# Fitting a nanobody to a bacterial mRNA interferase

The site on this bacterial mRNA interferase mixes leucines, isoleucines and phenylalanines with charged and polar groups. That poses a chemical problem: covering nonpolar surface releases water, but it can also strand polar atoms without partners.

The target sequence: MKRGEIWWVSLDPTQGSEIKKIRPCLVLTNDTLNRLRKTVFVVPLSTAAKSHPPITVEVVCQNKPAVAIVDQVRAVGKHRLKSKIEQSSVKTFTTVTKALSDILEIA

The starting nanobody: QVQLVESGGGLVQAGGSLRLSCAASGSDSGFLLMGWYRQAPGKQRELVAVILLDIIIKYADSVEGRSTISSDNAKNTVYLQLSSLKPEDTAVYYCNARANRTGNAHDLGSYWGQGTQVTVSS

Predicted starting complex, target first:
Amino acid sequence: MKRGEIWWVSLDPTQGSEIKKIRPCLVLTNDTLNRLRKTVFVVPLSTAAKSHPPITVEVVCQNKPAVAIVDQVRAVGKHRLKSKIEQSSVKTFTTVTKALSDILEIA
Amino acid sequence: QVQLVESGGGLVQAGGSLRLSCAASGSDSGFLLMGWYRQAPGKQRELVAVILLDIIIKYADSVEGRSTISSDNAKNTVYLQLSSLKPEDTAVYYCNARANRTGNAHDLGSYWGQGTQVTVSS
Repeated sequence: MKRGEIWWVSLDPTQGSEIKKIRPCLVLTNDTLNRLRKTVFVVPLSTAAKSHPPITVEVVCQNKPAVAIVDQVRAVGKHRLKSKIEQSSVKTFTTVTKALSDILEIA
Repeated sequence: QVQLVESGGGLVQAGGSLRLSCAASGSDSGFLLMGWYRQAPGKQRELVAVILLDIIIKYADSVEGRSTISSDNAKNTVYLQLSSLKPEDTAVYYCNARANRTGNAHDLGSYWGQGTQVTVSS
């Protein structure tokens, strides 16, 4: 996986009562970190969420509207990235990372 | 358990330089954001410099042009090079990092080091 790719990611833990969930996620970590670490940082996407910037922001995935759930940025094990959907646009990546910097209060 | 350990502080003459280091441990997932804050006596803690992965770097106006933040991702270490130091740079410098709590948390944790004293004399 490479920075800016959108992948189908299994967010299902191996145990517990949680229902298995696979959702599109945007990869944030660069190619060097993705190679060296067992995990990558991702931001989940949703078609059901509403946009409330900077917490959730409008993006495009597979030429359709989607919402990046920026406050749910998380590290996930690389084994949970199941299949590549696409490379995101520069606009999508920039929109998400700018929202993330706002949430983290880099001002 | 996440731990951040600062080093490189000390007493320095005005016009001098220091390199602060922050070594992070206790997270295999790495850190989304790492950076430096400082607090002078009787003042609020203020941003000095932060690095979001390798995407965004921001500096406080007071240190722009006199500081460089960098990271060594293989060592989970962030550095702050300070130059042209002034007495008003005297403060305790704290490392901050943001990472997922417990590796699978929905919230980012904010983790702080113990601080390292920087004292700039005239």

Every structure and binding effect described here is a computational prediction, with no measurement behind it. Each trial modifies the template, meaning the best design so far, and is compared with it. Replacements are always in the binder, and numbering is sequential along each chain rather than by an antibody scheme.

## 1. How does CDR3 respond to N100Q/A105I?

Binder N100 hydrogen-bonds to the backbone of target A75, while binder A105 only grazes target R74. The pair is predicted to improve binding and becomes the template.

Q100 bonds to the backbone of target V73 instead. I105 lies against target D71, V73, L100, I103 and L104, and forms a backbone hydrogen bond with D71. Covering this largely nonpolar patch probably outweighs the lost bond from binder H106 to target R74, though neither replacement is tested alone.

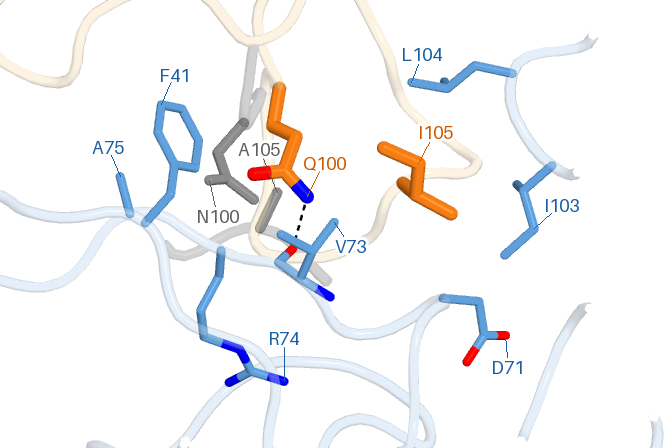
N100Q/A105I near target D71, V73, A75, I103 and L104, with old side chains gray, new ones orange and target residues blue. Here and below, any dashes link polar atoms that lie close in one sampled model; the text follows the consensus of the predictions, so the two can differ.

## 2. What happens with L33F/L52S?

Binder L33, in CDR1, rests on target L104 and I106. Binder L52, in CDR2, meets target L100, S101 and I106. Predicted affinity decreases sharply.

F33 finds no lasting contact, and S52 merely brushes target L104. Serine is probably too small and polar for this surface, and the rigid ring may fit poorly where leucine sat.

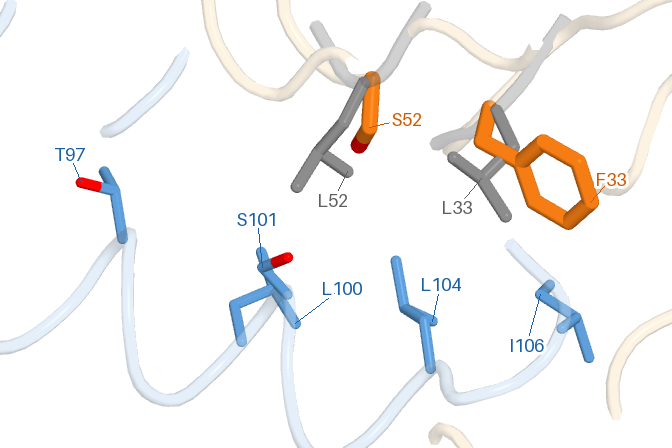
L33F/L52S beside target L100, S101, L104 and I106.

## 3. What does G30P/L52Y do to the fit?

Binder G30, in CDR1, skims target R37 and F41, and binder L52 still covers target L100, S101 and I106. This combination is disfavored by the calculation.

P30 reaches target T29, L33 and F41. Y52 keeps the leucine's partners, adds target T97 and L104, and hydrogen-bonds to the T97 backbone. However, binder L32 and Q100 lose side-chain contact with target V73, and binder K58 leaves target I106. The local gains may come at the expense of the surrounding fit.

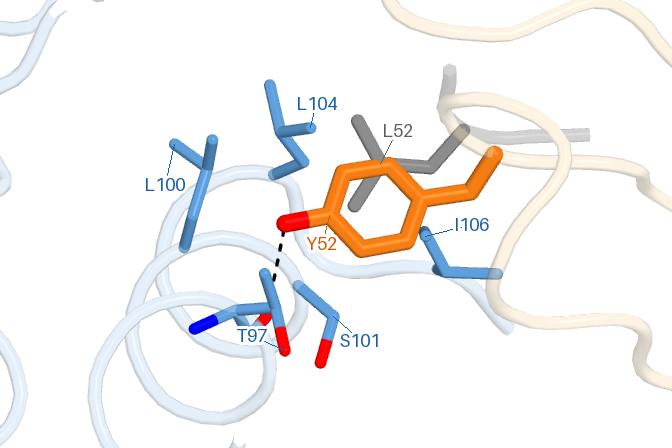
L52Y with target T97, L100, S101, L104 and I106.

## 4. How does the glycine pair G30F/G103N fare?

Binder G30 has only its faint contacts with target R37 and F41, and G103 in CDR3 lightly touches target Q72, V73 and R74. The design ranks worse.

F30 settles against target R37, T39 and F41, and N103 against target R74. Again binder K58 leaves target I106, and binder Q100 fits less closely against target V73. Either glycine may provide room or flexibility that its replacement lacks.

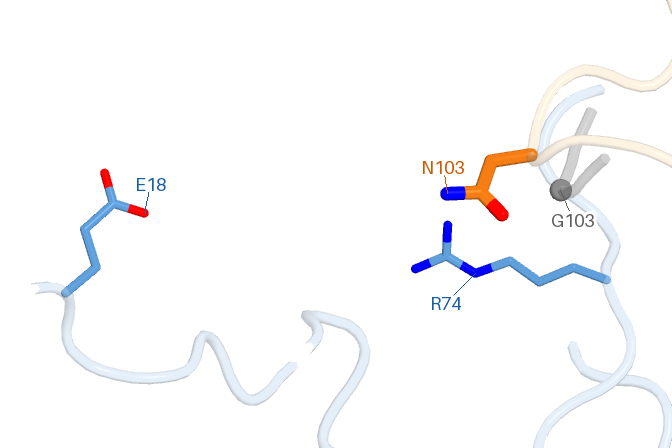
G103N with target E18 and R74.

## 5. What follows from G30L/I57P?

Binder G30 is still only just in reach of target R37 and F41, while I57 in CDR2 has no persistent target contact. The pair is computed to be favorable and is carried forward.

L30 nestles among target T29, L33, R37, T39, V40 and F41, and binder S29 gains a backbone hydrogen bond to target R37. Binder I105 loses its bond to target D71. Leucine plausibly fills this hollow better than proline or phenylalanine, but those had different partner replacements. P57 stays off the target and could help by stiffening its loop.

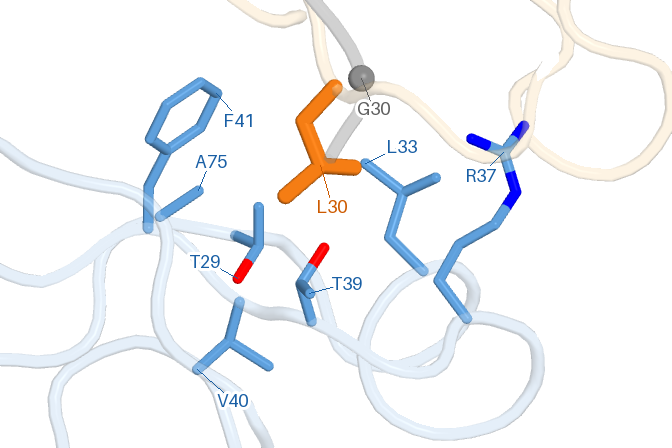
G30L among target T29, L33, R37, T39, V40 and F41.

## 6. What is the effect of L33P/L108M?

Binder L33 contacts target L104 and I106, and L108 in CDR3 just reaches target L104. The calculation strongly disfavors these replacements.

P33 retains target L104 but loses I106, and M108 has no stable contact. Proline shortens the side chain's reach and removes a backbone hydrogen-bond donor, which may unsettle the binder itself.

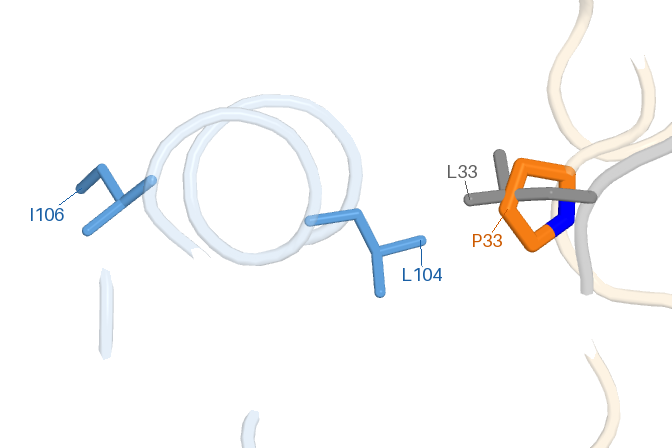
L33P next to target L104 and I106.

## 7. How does S29A/V50I compare?

Binder S29, in CDR1, hydrogen-bonds through its backbone to target R37, and V50 in CDR2 leans on target I106. Predicted affinity is essentially unchanged, so the template stays.

A29 preserves the bond, which needs no serine hydroxyl. I50 touches target I106 only lightly, so its extra carbon appears to add nothing useful.

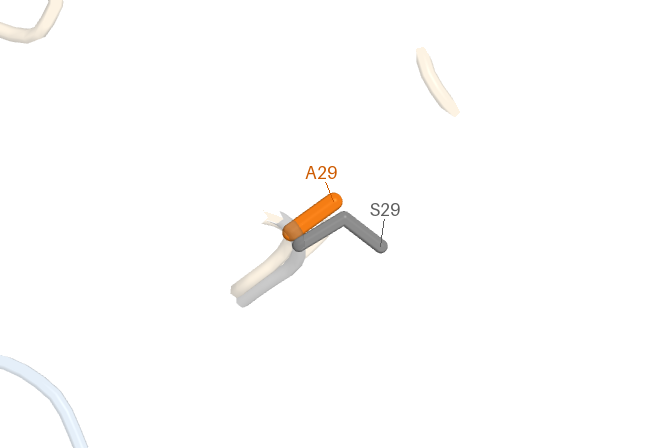
S29A, with no target residue close enough to be drawn.

## 8. What does N104S do on its own?

Binder N104, in CDR3, makes no sustained contact with the target. The variant ranks about the same and is not kept.

S104 also stays clear. Exchanging small polar side chains that lack a target partner probably changes little at the interface.

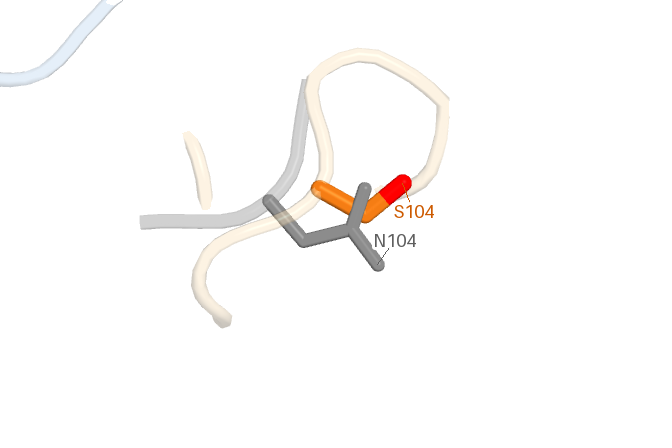
N104S, with no target residue near enough to appear.

## 9. What comes of F31V/L108I?

Binder F31 in CDR1 grazes target F41, and binder L108 grazes target L104. The pair is predicted to impair binding severely.

V31 and I108 keep those faint contacts, but binder L30 loses target T29 and L33, and binder S29 loses its bond to target R37. The original side chains may support the shape of the loops, which would make them important despite touching so little.

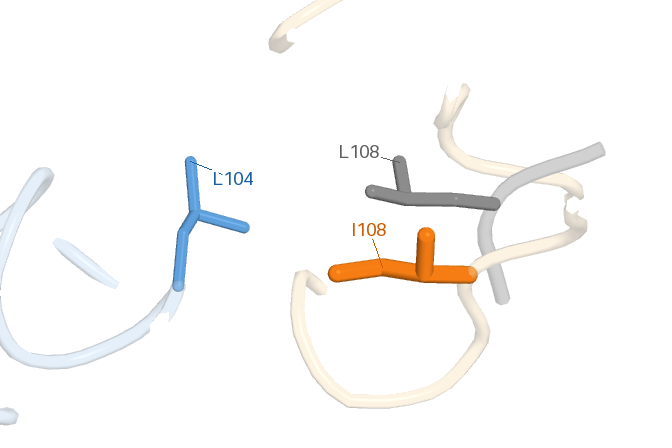
L108I beside target L104.

## 10. How does CDR1 respond to F31Y/L33I?

Binder F31 is at the fringe of target F41, while binder L33 sits against target L104 and I106. Predicted affinity decreases.

Y31 and I33 keep the same partners, so the contacts do not explain the result. Even an added hydroxyl or a shifted branch point may carry a cost.

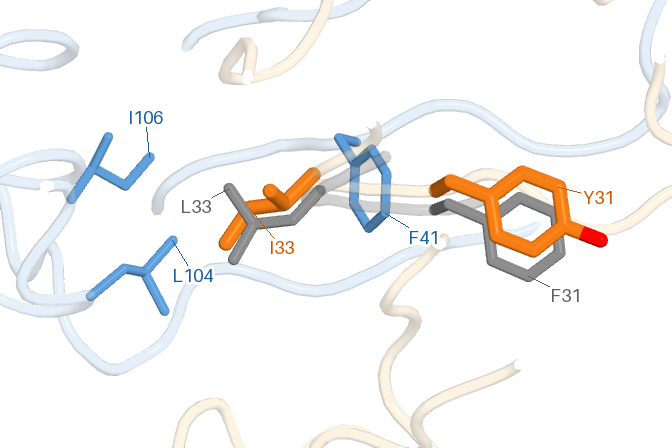
F31Y/L33I with target F41, L104 and I106.

## 11. What does D54T/I56V change in CDR2?

Binder D54 forms a salt bridge with target R3 and a hydrogen bond with target N30. Binder I56 lies along target T97 and S101. The result is computed to be highly unfavorable.

T54 keeps the hydrogen bond but, being neutral, cannot form the salt bridge. The shorter V56 hardly reaches its partners. Lost charge pairing is a likely cause, and looser packing may add to it.

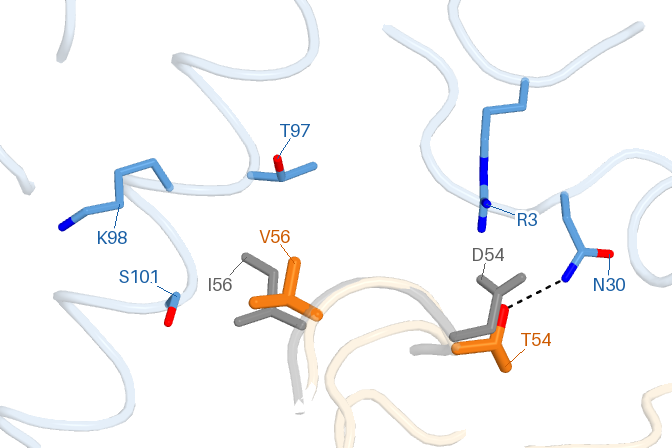
D54T/I56V near target R3, N30, T97 and S101.

## 12. What happens when H106F swaps one ring for another?

Binder H106, in CDR3, now only brushes target D71 and I103. The calculation is largely indifferent, and the template is retained.

F106 makes firmer contact with target I103, while binder V50 loses target I106. The gain and loss may simply cancel.

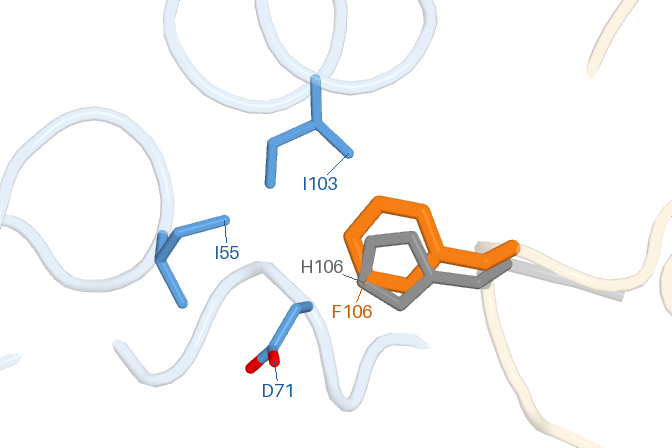
H106F with target I55, D71 and I103.

## 13. Where does D54S/L108T leave the design?

Binder D54 pairs with target R3 and N30, and binder L108 lies at the edge of target L104. The design ranks far worse.

S54 loses both the salt bridge and the hydrogen bond, and T108 drops out of contact. Both neutral replacements at 54 thus accompany large predicted losses, suggesting that the charge matters. But so does every replacement at 108, and neither position is changed alone.

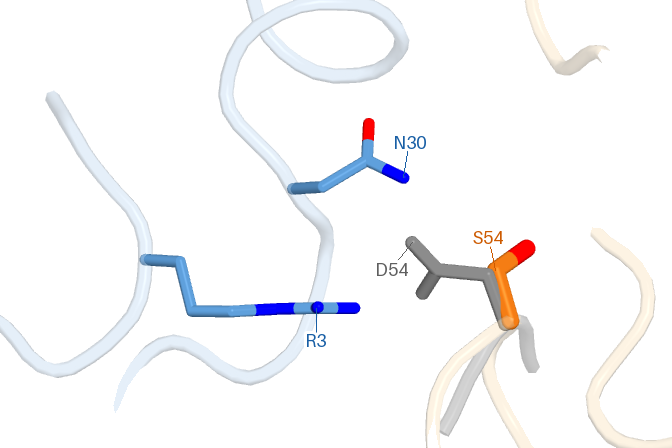
D54S facing target R3 and N30.

## 14. What is the outcome of L33V/I56P?

Binder L33 covers target L104 and I106, and binder I56 covers target T97 and S101. The pair is predicted to impair binding greatly.

V33 scarcely reaches target L104, P56 loses contact, and binder L52 slips off target S101 and I106. Shortening both side chains probably loosens the grip on this helix and the tail beyond it.

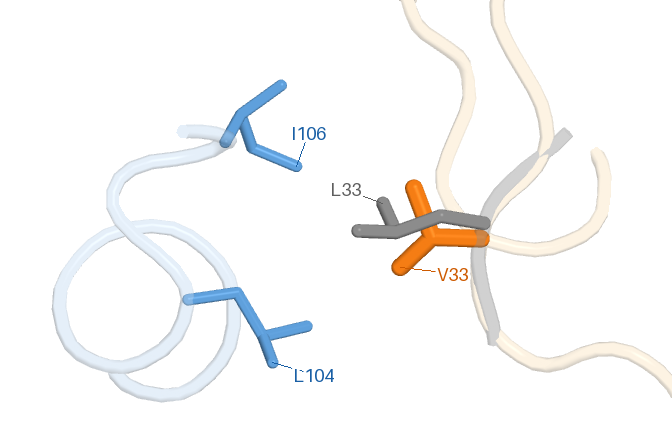
L33V near target L104 and I106.

## 15. How does G103N/I105T affect CDR3?

Binder G103 skims target V73, while binder I105 contacts target D71, V73, I103 and L104. The combination is computed to be unfavorable.

N103 only grazes target A75, and T105 only grazes target V73 and R74. Binder Q100 shifts its hydrogen bond to the backbone of target A75. Threonine, like the original alanine, seems too small to cover the patch, although G103N also appeared in an earlier disfavored pair and may contribute.

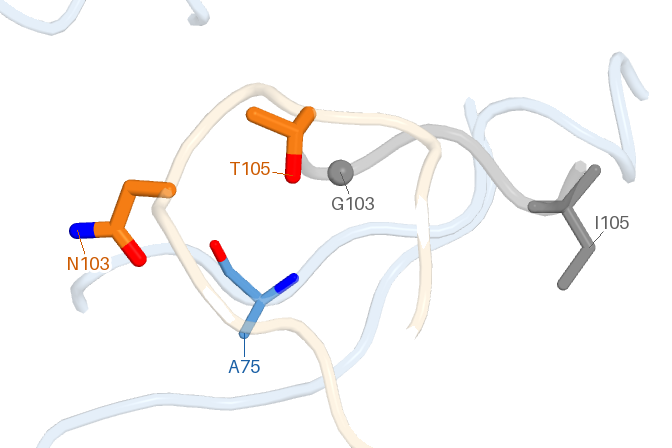
G103N/I105T near target A75, with the old binder superimposed on the new pose.

## 16. What does S29R do next to a target arginine?

Binder S29 holds target R37 through a backbone hydrogen bond. Predicted affinity increases, and the replacement joins the template.

R29 itself has little contact with target R37. Its neighbor, binder D28, now forms a salt bridge with R37 and a hydrogen bond to the backbone of target K38. The benefit seems indirect, perhaps a shift in the loop that presents the aspartate to the target.

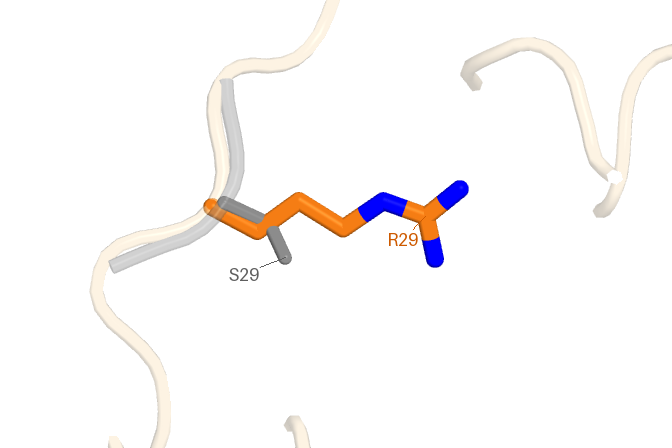
S29R, with no target residue within drawing range.

## The resulting design

The best design carries S29R/G30L/I57P/N100Q/A105I. It ranks far better than the start, and its interface is predicted with confidence.

Its sequence: QVQLVESGGGLVQAGGSLRLSCAASGSDRLFLLMGWYRQAPGKQRELVAVILLDIIPKYADSVEGRSTISSDNAKNTVYLQLSSLKPEDTAVYYCNARAQRTGNIHDLGSYWGQGTQVTVSS

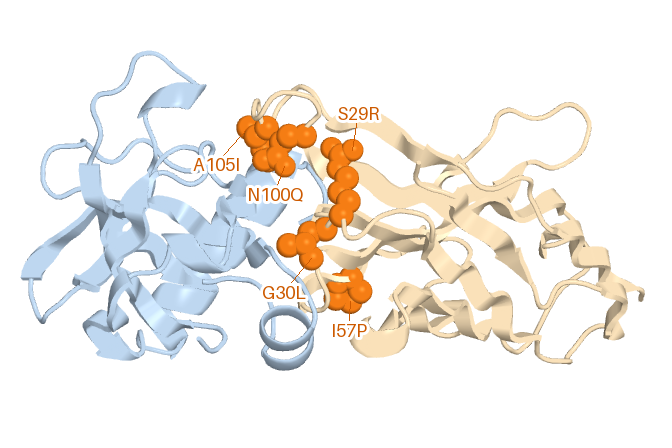
The whole final complex, with the target pale blue, the binder pale orange and side chains that differ from the start as orange spheres.

## What this target wants from a binder

The predictions favor sizeable aliphatic side chains over the target's nonpolar surface. Binder L30 fills the hollow by target L33, V40 and F41, with binder L32 alongside on target F41 and V73. Binder L33, L52, I56 and I105 cover the target's stretch from T97 to I106.

Around this core, the calculation favors aspartates at binder 28 and 54, facing target R37 and R3, with arginine at binder 29 apparently helping the former. Binder Q100 supplies a hydrogen bond to the backbone of target V73.

The predictions argue against shrinking the aliphatic anchors, exchanging them for aromatic rings or neutralizing binder D54. They also favor leaving binder F31, G103 and L108 alone, despite their modest contacts. Most of this evidence comes from paired replacements, so the share of any single position remains an inference.